# Reshaping an antibody interface against a YCII-related protein

A proline set within a helical stretch, among leucines and charged side chains, marked the antibody's site on the YCII-related domain-containing protein from Pleosporomycetidae. A neighboring loop completed the surface. Every structure and outcome described here was computed, and none was measured.

Target sequence: MASTSAAPLQEWLVIVPDHSGVLHKRLAARPKHLEGLKADRDDMWLWGGAMLEEPIKEGDTNPPKMAGSACLIGAKTREEVVEKLKNDVYVKEGVWNLDEVKIIPFKSALRKAL

Starting antibody Fv: VH: QVQLQESGPGLVKPSETLSLTCTVSGFSGSDYYDHWVRQAPGKGLEWLGVIIHDEGRLYNTPFTSRLTISVDTSKNQFSLKLSSVTAADTAVYYCARGLSFSPEHWGQGTLVTVSS VL: EIVLTQSPDFQSVTPKEKVTITCRASQSIESYLHWYQQKPDQSPKLLIKHTTELLSGIPSRFSGSGSGTDFTLTINSLEAEDAATYYCQQFYDLPLTFGQGTKLEIK

Co-folded model of the target and the binder:
């Protein structure tokens, strides 16, 4: 894989819970949120997904009970990660509770698809 | 130019299943919410439900036991099945698509009459 | 379920006049409200999303305002083509619900 000529990126594990009772706001904002992620650098969103209140049940056609986001972000600094999260539509729409965010330097050892 | 078109039988007998398909053309987006809305003759709009492209389906409460919304992304189509219909289900049925809970593109509507 | 009550149900209007239609929600919906126009024998047309965002191609004589429980659609200089039924719709919580409609006719 070709590397950039810039300073190396670090991996940052991000866990950001949603505010209580906001699933409807998350579902309303989700298309814009995903659009924003797709517009970012290819090496920024290394993986990501929704945290769930409970496991998905077989045969259930309801949207999952999403309660937050977890992702791995490639960034040079913690401040870059914070700025990216602050500007997300999920913050603007009152979905993400940034007062409870965890941003942890990370070193990947294993990644496999389920 | 984005176009949505409903298709299906215009007459359905009581107790049977109403089945409609919406075909979408000219739409270039990939993350969309697909809705069914109906309007009884001379009445207001009633939201039936939505399929959130890759995340699931939400139905208006009175319809949860009778309504199924499905999608065939390879044909750019989504469908409605409403079982056990009565005369109260006579309405113009609209399909609509948008990037959120903001249905922007609507079909022309199709009248479905439930009658013996 | 969030109930939207529109006022008036019906209004006979003269071209060039300012027209105001209101929508009241049974609980706060913050600013999560859309406005639609429906002409006879046509499908609804989205005019304004998220209370104030005028869609592309919609004349600037249309505007929306409000927050919380009270919302307003304004047509600043009515054109004859604006004769239609207008609906508000909330997207704050599920199920999505519409107001009962306000019919505008030309005098």
């Amino acid at each position: 894989m070709a590397s950039t000529s810039a300073a190396p990126l670090q991996e940052w594990l991000v866990i950001v819970p949603d505010h209580s009772g906001v699933l409807h706001k998350r579902l309303a904002a989700r298309p814009k949120h995903l659009e924003g992620l797709k517009a970012d650098r290819d090496d920024m969103w290394l993986w990501g997904g929704a945290m769930l209140e409970e496991p998905i049940k077989e045969g259930d056609t309801n949207p999952p009970k999403m309660a937050g986001s977890a992702c791995l972000i490639g960034a040079k600094t913690r401040e870059e990660v914070v700025e990216k999260l602050k500007n997300d539509v999920y913050v603007k729409e009152g979905v993400w509770n940034l007062d409870e965010v965890k941003i942890i330097p990370f070193k990947s050892a294993l990644r496999k698809a389920l | 130019q984005v176009q949505l078109q409903e298709s299906g039988p215009g007459l359905v007998k009581p107790s049977e299943t109403l089945s409609l398909t919406c075909t979408v053309s000219g739409f270039s987006g990939s993350d969309y919410y697909d809705h069914w809305v109906r309007q009884a003759p001379g009445k207001g709009l009633e939201w039936l439900g939505v399929i959130i492209h890759d995340e699931g389906r939400l139905y208006n409460t009175p319809f949860t036991s009778r309504l199924t919304i499905s999608v065939d992304t390879s044909k750019n189509q989504f469908s409605l099945k409403l079982s056990s219909v009565t005369a109260a289900d006579t309405a113009v049925y609209y399909c609509a698509r948008g990037l959120s809970f903001s249905p922007e593109h609507w079909g022309q509507g199709t009248l479905v009459t439930v009658s013996s | 379920e969030i109930v939207l009550t529109q006022s008036p149900d019906f209004q006979s209007v003269t071209p060039k006049e300012k027209v105001t239609i209101t929508c009241r929600a049974s609980q706060s919906i913050e600013s999560y409200l859309h406005w639609y126009q429906q002409k006879p024998d046509q499908s609804p047309k989205l005019l304004i999303k998220h209370t104030t965002e005028l869609l592309s191609g919609i004349p600037s004589r249309f505007s929306g305002s409000g927050s919380g429980t009270d919302f307003t659609l304004t047509i600043n200089s009515l054109e004859a083509e604006d004769a239609a039924t207008y609906y508000c719709q909330q997207f704050y919580d599920l199920p999505l619900t519409f107001g009962q409609g306000t019919k505008l006719e030309i005098k």

Residues are numbered sequentially along each chain, not by an antibody numbering scheme. Antibody residues are labeled heavy or light, and each candidate was compared with the working design, the best one up to that point.

## CDR-H1 and CDR-L3 along the helical face

In the heavy Asp31→Phe candidate, the predicted bond with the target was stronger than in the starting design. The aspartate, in CDR-H1, had formed a salt bridge with target Lys38, whereas the phenylalanine lay against target Pro31, Leu34 and Glu35. An exposed salt bridge competes with water, so covering the nonpolar proline and leucine was probably worth more. The change was carried forward.

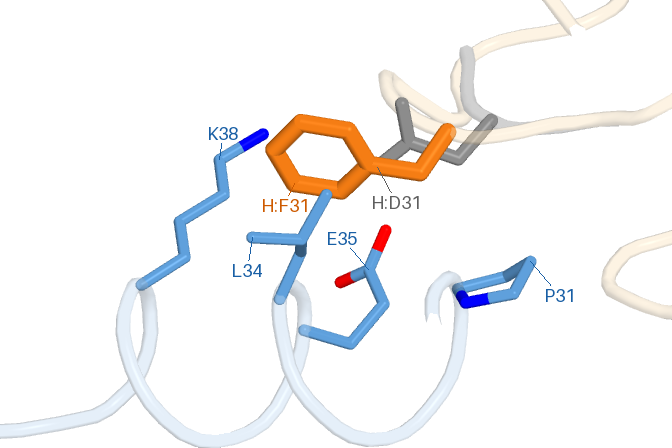
Heavy Asp31→Phe is shown with the old side chain in gray, the new one in orange, and target Pro31, Leu34, Glu35 and Lys38 in blue. Dashes in these pictures mark polar contacts in a single prediction; the description keeps to bonds found in a majority of the models.

For predicted binding, light Phe91→Pro was highly detrimental. The CDR-L3 phenylalanine had rested on target Ala28, and the proline could not be placed reliably. Proline both removes the aromatic ring and restricts the backbone, either of which may have unsettled the loop. Phenylalanine stayed.

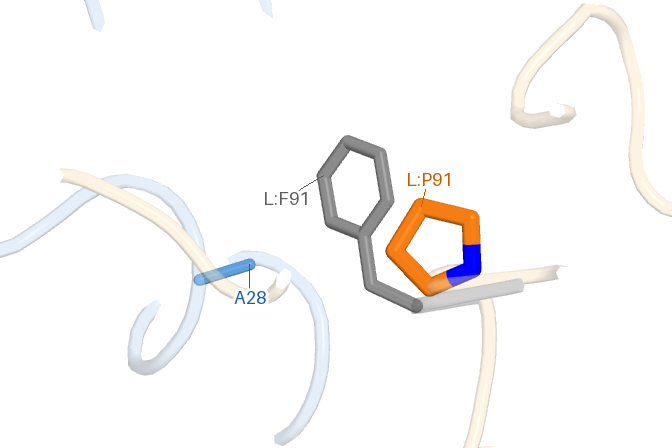
Light Phe91→Pro appears beside target Ala28.

## Heavy-chain contacts with the helix and loop

The heavy Glu55→Ile candidate was expected to bind more avidly than the working design. In CDR-H2, the glutamate had paired with the charge of target Arg30. Isoleucine instead packed against that arginine and target Pro63, suggesting that this spot rewarded nonpolar contact, which an arginine's hydrocarbon stem can offer. The change was kept, although heavy Ile52 lost its packing with target Leu27, as did light Phe91 with target Ala28.

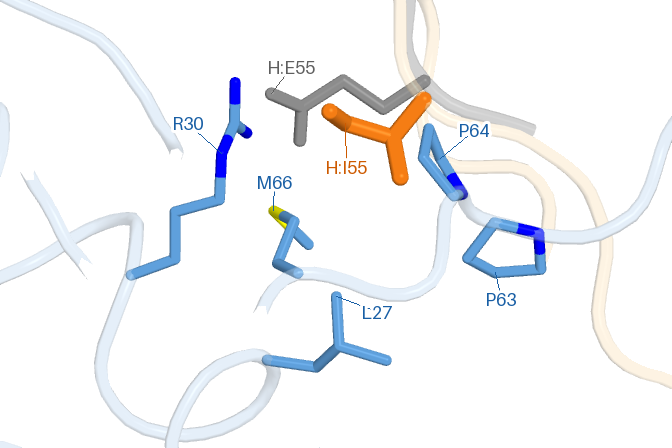
Heavy Glu55→Ile is drawn with target Leu27, Arg30, Pro63, Pro64 and Met66.

With heavy Phe31→Val, the modeled bond was about as strong as in the working design. Valine still covered target Pro31 and Leu34 but no longer reached Glu35. This implied that the nonpolar patch was what mattered and that an aromatic ring was optional. The working design retained phenylalanine.

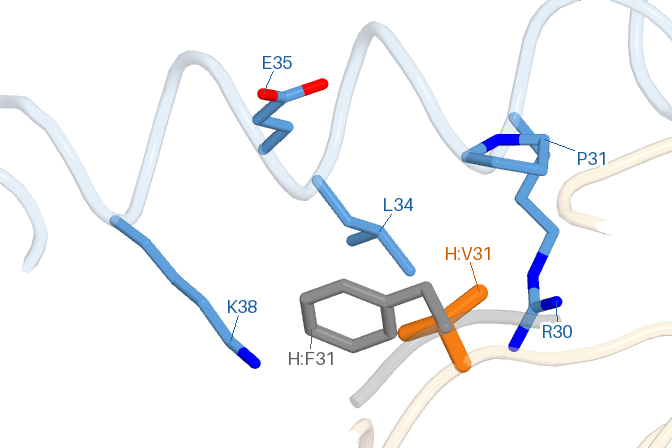
Heavy Phe31→Val is shown near target Pro31, Leu34, Glu35 and Lys38.

As far as computed binding went, heavy Leu58→Trp was detrimental. The CDR-H2 leucine had sat against target Pro63. Tryptophan kept that contact and reached target Leu27, while light Tyr92 gained packing with target His24. These added contacts did not explain the decline, though the bulky ring may have been awkward to accommodate. Leucine remained.

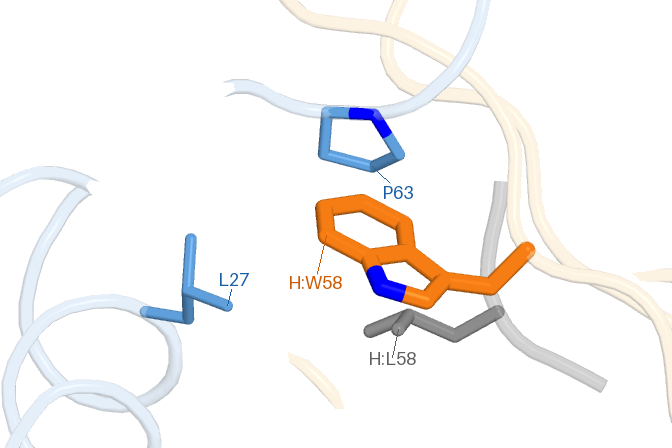
Heavy Leu58→Trp appears with target Leu27 and Pro63.

The heavy Ile55→Met candidate was predicted to bind about as well as the working design. Methionine stayed against target Arg30 and exchanged Pro63 for Pro64 and Met66 in the target loop. A branched and a flexible hydrophobic side chain thus seemed similarly able to span helix and loop. Isoleucine was retained.

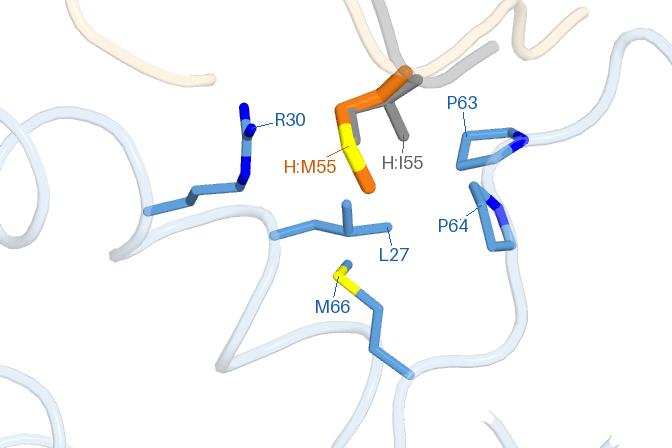
Heavy Ile55→Met is drawn among target Arg30, Pro63, Pro64 and Met66.

## Acidic side chains around the site

In the light Asp93→Gln candidate, the computed bond was about as strong as in the working design. The CDR-L3 aspartate had leaned on target His24, which glutamine only grazed. Neither that packing nor the negative charge appeared to contribute much, and the change was not adopted.

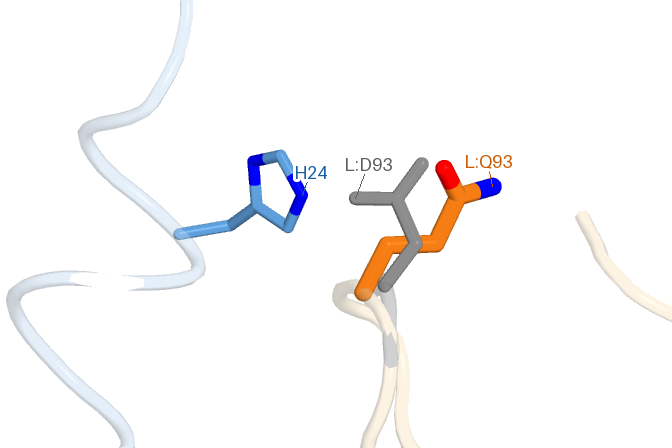
Light Asp93→Gln is shown beside target His24.

For predicted binding, light Glu53→Gln was neutral. The CDR-L2 glutamate had only brushed target Lys32, and glutamine made no lasting contact, while heavy Phe31 picked up packing with target Lys38. Nearby opposite charges need not form a useful salt bridge. Glutamate stayed.

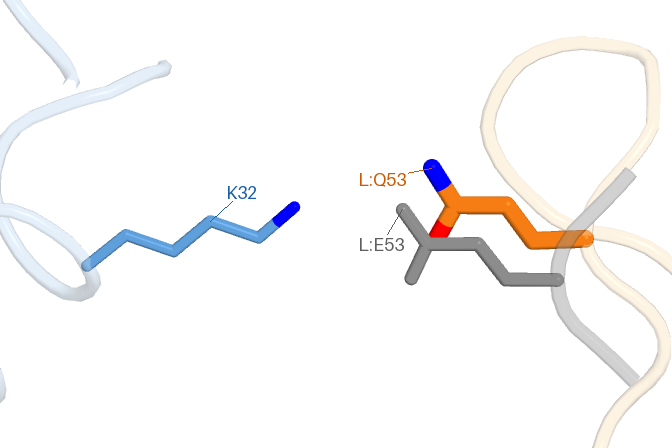
Light Glu53→Gln appears with target Lys32.

The heavy Asp54→Asn candidate was expected to bind about as well as the working design. This CDR-H2 aspartate had formed a salt bridge with target Arg30 in the starting complex, but by now it had no stable partner on the target, and asparagine found none either. Removing the charge presumably cost little for that reason. Aspartate was left in place.

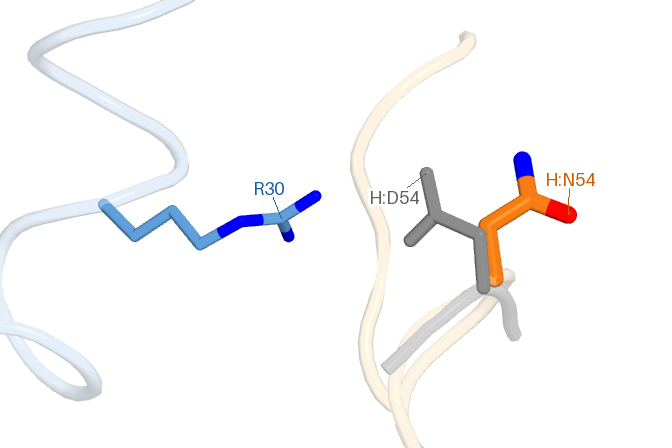
Heavy Asp54→Asn is drawn with target Arg30.

## The light-chain side of the interface

With light Phe91→Ile, the predicted bond was weaker than in the working design. The phenylalanine now only skimmed target Ala28. Isoleucine made no persistent target contact, and light Tyr92 lost its packing against target Lys25. Since so little direct contact was at stake, the ring may have served to support the shape of CDR-L3. It was retained.

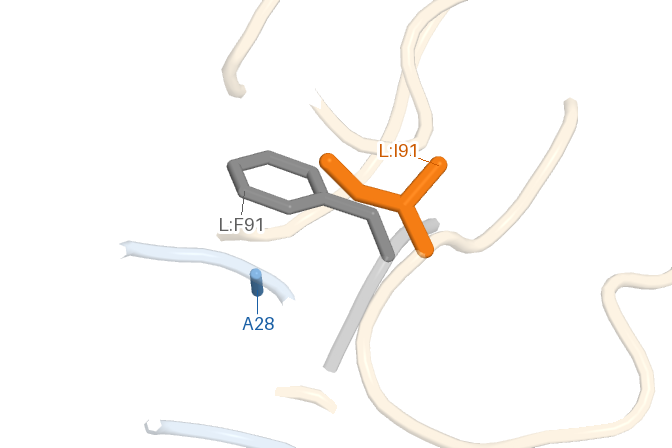
Light Phe91→Ile is shown with target Ala28.

In terms of modeled binding, light Tyr92→Gly was beneficial. The tyrosine had packed against target Lys25, but its hydrogen bond to target His24 came from the backbone and survived in glycine. Light Leu94 also replaced light Asp93 in packing against that histidine. Removing the ring may have let CDR-L3 settle with a more hydrophobic side chain on the target. The change joined the working design.

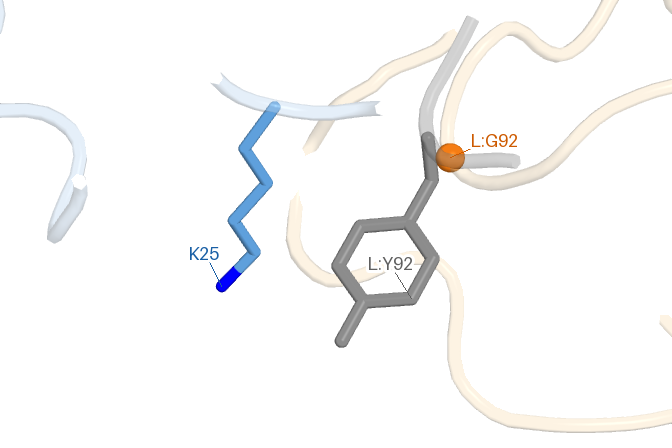
Light Tyr92→Gly appears beside target Lys25.

The light Glu53→Asp candidate was predicted to bind about as well as the working design. Neither the longer nor the shorter acid held a contact with the target. Together with the glutamine result, this suggested a position outside the functional interface, and glutamate again stayed.

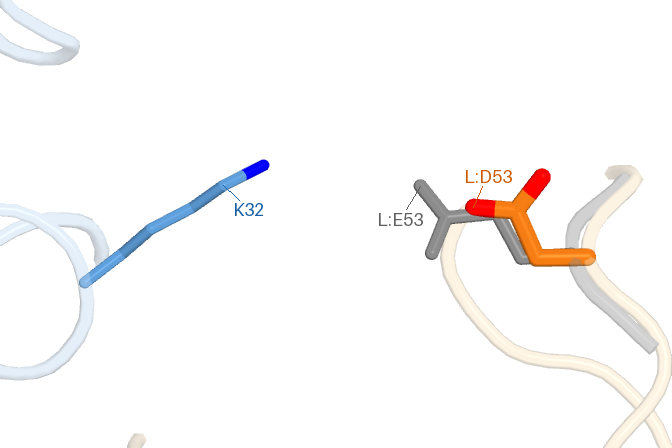
Light Glu53→Asp is drawn with target Lys32.

## Aromatic rings near target Leu27 and Ala28

In the heavy Phe101→Ser candidate, the computed bond was far weaker than in the working design. The CDR-H3 phenylalanine had covered target Leu27 and Ala28, whereas serine reached only the alanine. Heavy Ser100 lost its hydrogen bond to the target Ala28 backbone, and heavy Leu99 and Ile55 lost their packing with target Pro31 and Pro63, respectively. New contacts elsewhere, including a salt bridge from heavy Asp54 to target Arg30, did not compensate. The ring probably both buried nonpolar surface and held its loop against the helix, and it was kept.

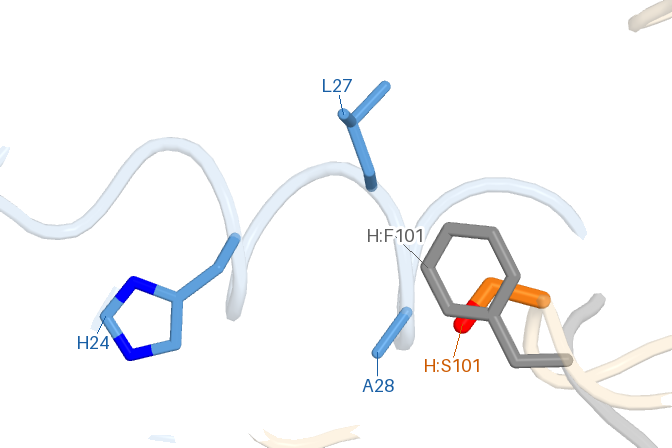
Heavy Phe101→Ser is shown with target His24, Leu27 and Ala28.

For predicted binding, light Phe91→Val was detrimental. Valine lost the phenylalanine's faint touch on target Ala28, and light Leu94 no longer packed against target His24. Proline, isoleucine and valine had now all fared worse, consistent with a ring that positioned its neighbors. The change was set aside.

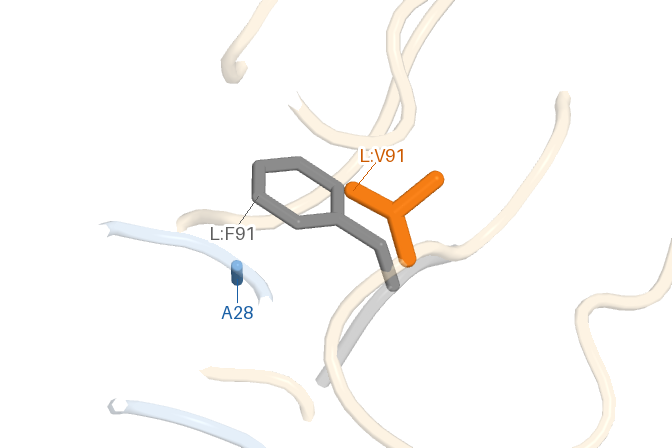
Light Phe91→Val appears with target Ala28.

The heavy Tyr33→Met candidate was expected to bind about as well as the working design. The CDR-H1 tyrosine had hydrogen-bonded to the target Leu27 backbone and lain against Leu27 and Pro31, while methionine scarcely reached the leucine. Heavy Ser30 also lost its hydrogen bond to target Lys38, and heavy Ser100 its packing with target Pro31. New packing of heavy Ile52 with target Leu27 and light Tyr32 with target Lys25 may have offset this, though the contacts did not fully explain the tie. Tyrosine remained.

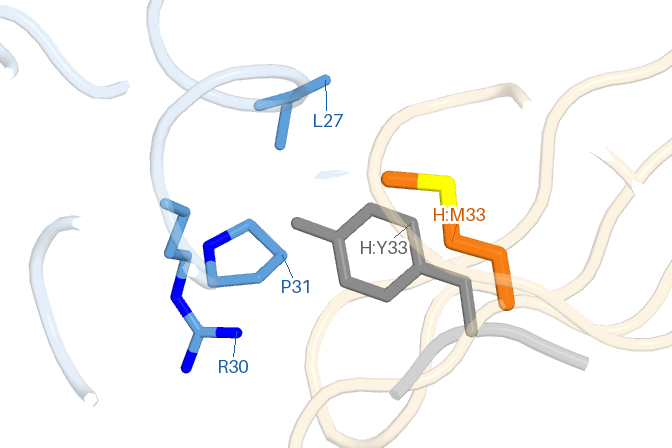
Heavy Tyr33→Met is drawn with target Leu27, Arg30 and Pro31.

## CDR-H2 beside the target loop

With heavy Gly56→Asn, the modeled bond was much weaker than in the working design. Glycine had lightly touched target Thr61, Asn62 and Pro63. Asparagine hydrogen-bonded to the backbone of target Asp60 and Asn62 and took over packing against Thr61 from heavy Arg57. Farther away, heavy Asp54 and light Tyr32 gained contacts, but heavy Leu99 came off target Pro31 and light Leu94 off target His24. A side chain here may have strained the turn or shifted the whole antibody, outweighing the new hydrogen bonds. Glycine stayed.

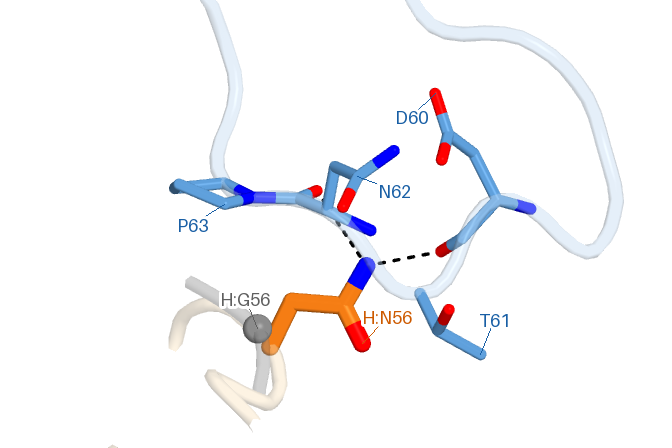
Heavy Gly56→Asn is shown beside target Asp60, Thr61, Asn62 and Pro63.

## The interface as a whole

The best design combined heavy Asp31→Phe/heavy Glu55→Ile/light Tyr92→Gly. It was predicted to bind far better than the starting design, and its interface was modeled with confidence.

Final antibody Fv: VH: QVQLQESGPGLVKPSETLSLTCTVSGFSGSFYYDHWVRQAPGKGLEWLGVIIHDIGRLYNTPFTSRLTISVDTSKNQFSLKLSSVTAADTAVYYCARGLSFSPEHWGQGTLVTVSS VL: EIVLTQSPDFQSVTPKEKVTITCRASQSIESYLHWYQQKPDQSPKLLIKHTTELLSGIPSRFSGSGSGTDFTLTINSLEAEDAATYYCQQFGDLPLTFGQGTKLEIK

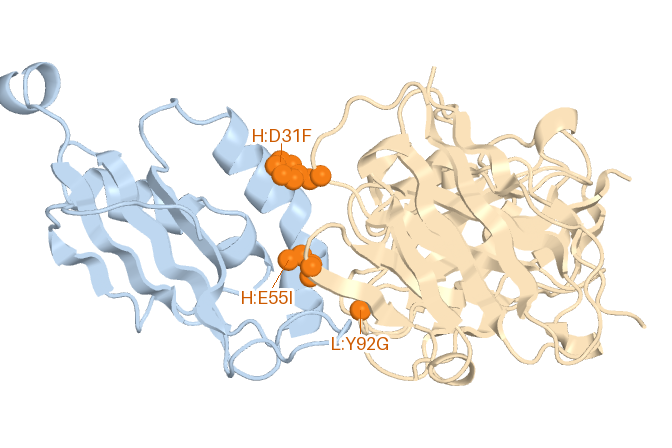
The final complex is shown with the target in pale blue, the antibody in pale orange, and the side chains that differ from the start as orange spheres.

The predictions favored nonpolar cover for the target's helical face: phenylalanine at heavy 101 over Leu27 and Ala28, and phenylalanine or valine at heavy 31 over Pro31 and Leu34. At heavy 55, isoleucine or methionine linked target Arg30 to the nearby loop. Along that loop, where heavy Arg57 made a backbone hydrogen bond with target Thr61, they preferred glycine to asparagine at heavy 56 and leucine to tryptophan at heavy 58.

On the light chain, they favored phenylalanine at 91 and glycine at 92, with the glycine backbone and light Leu94 meeting target His24. Polar links from light Glu30 to target Lys25 and light Tyr32 to target Glu93 were present but untested. Light 53 and 93 and heavy 33 and 54 tolerated the replacements tried without gain. The predictions argued against restoring acids at heavy 31 and 55, removing the rings at heavy 101 and light 91, or enlarging heavy 56 and 58 merely to add contacts.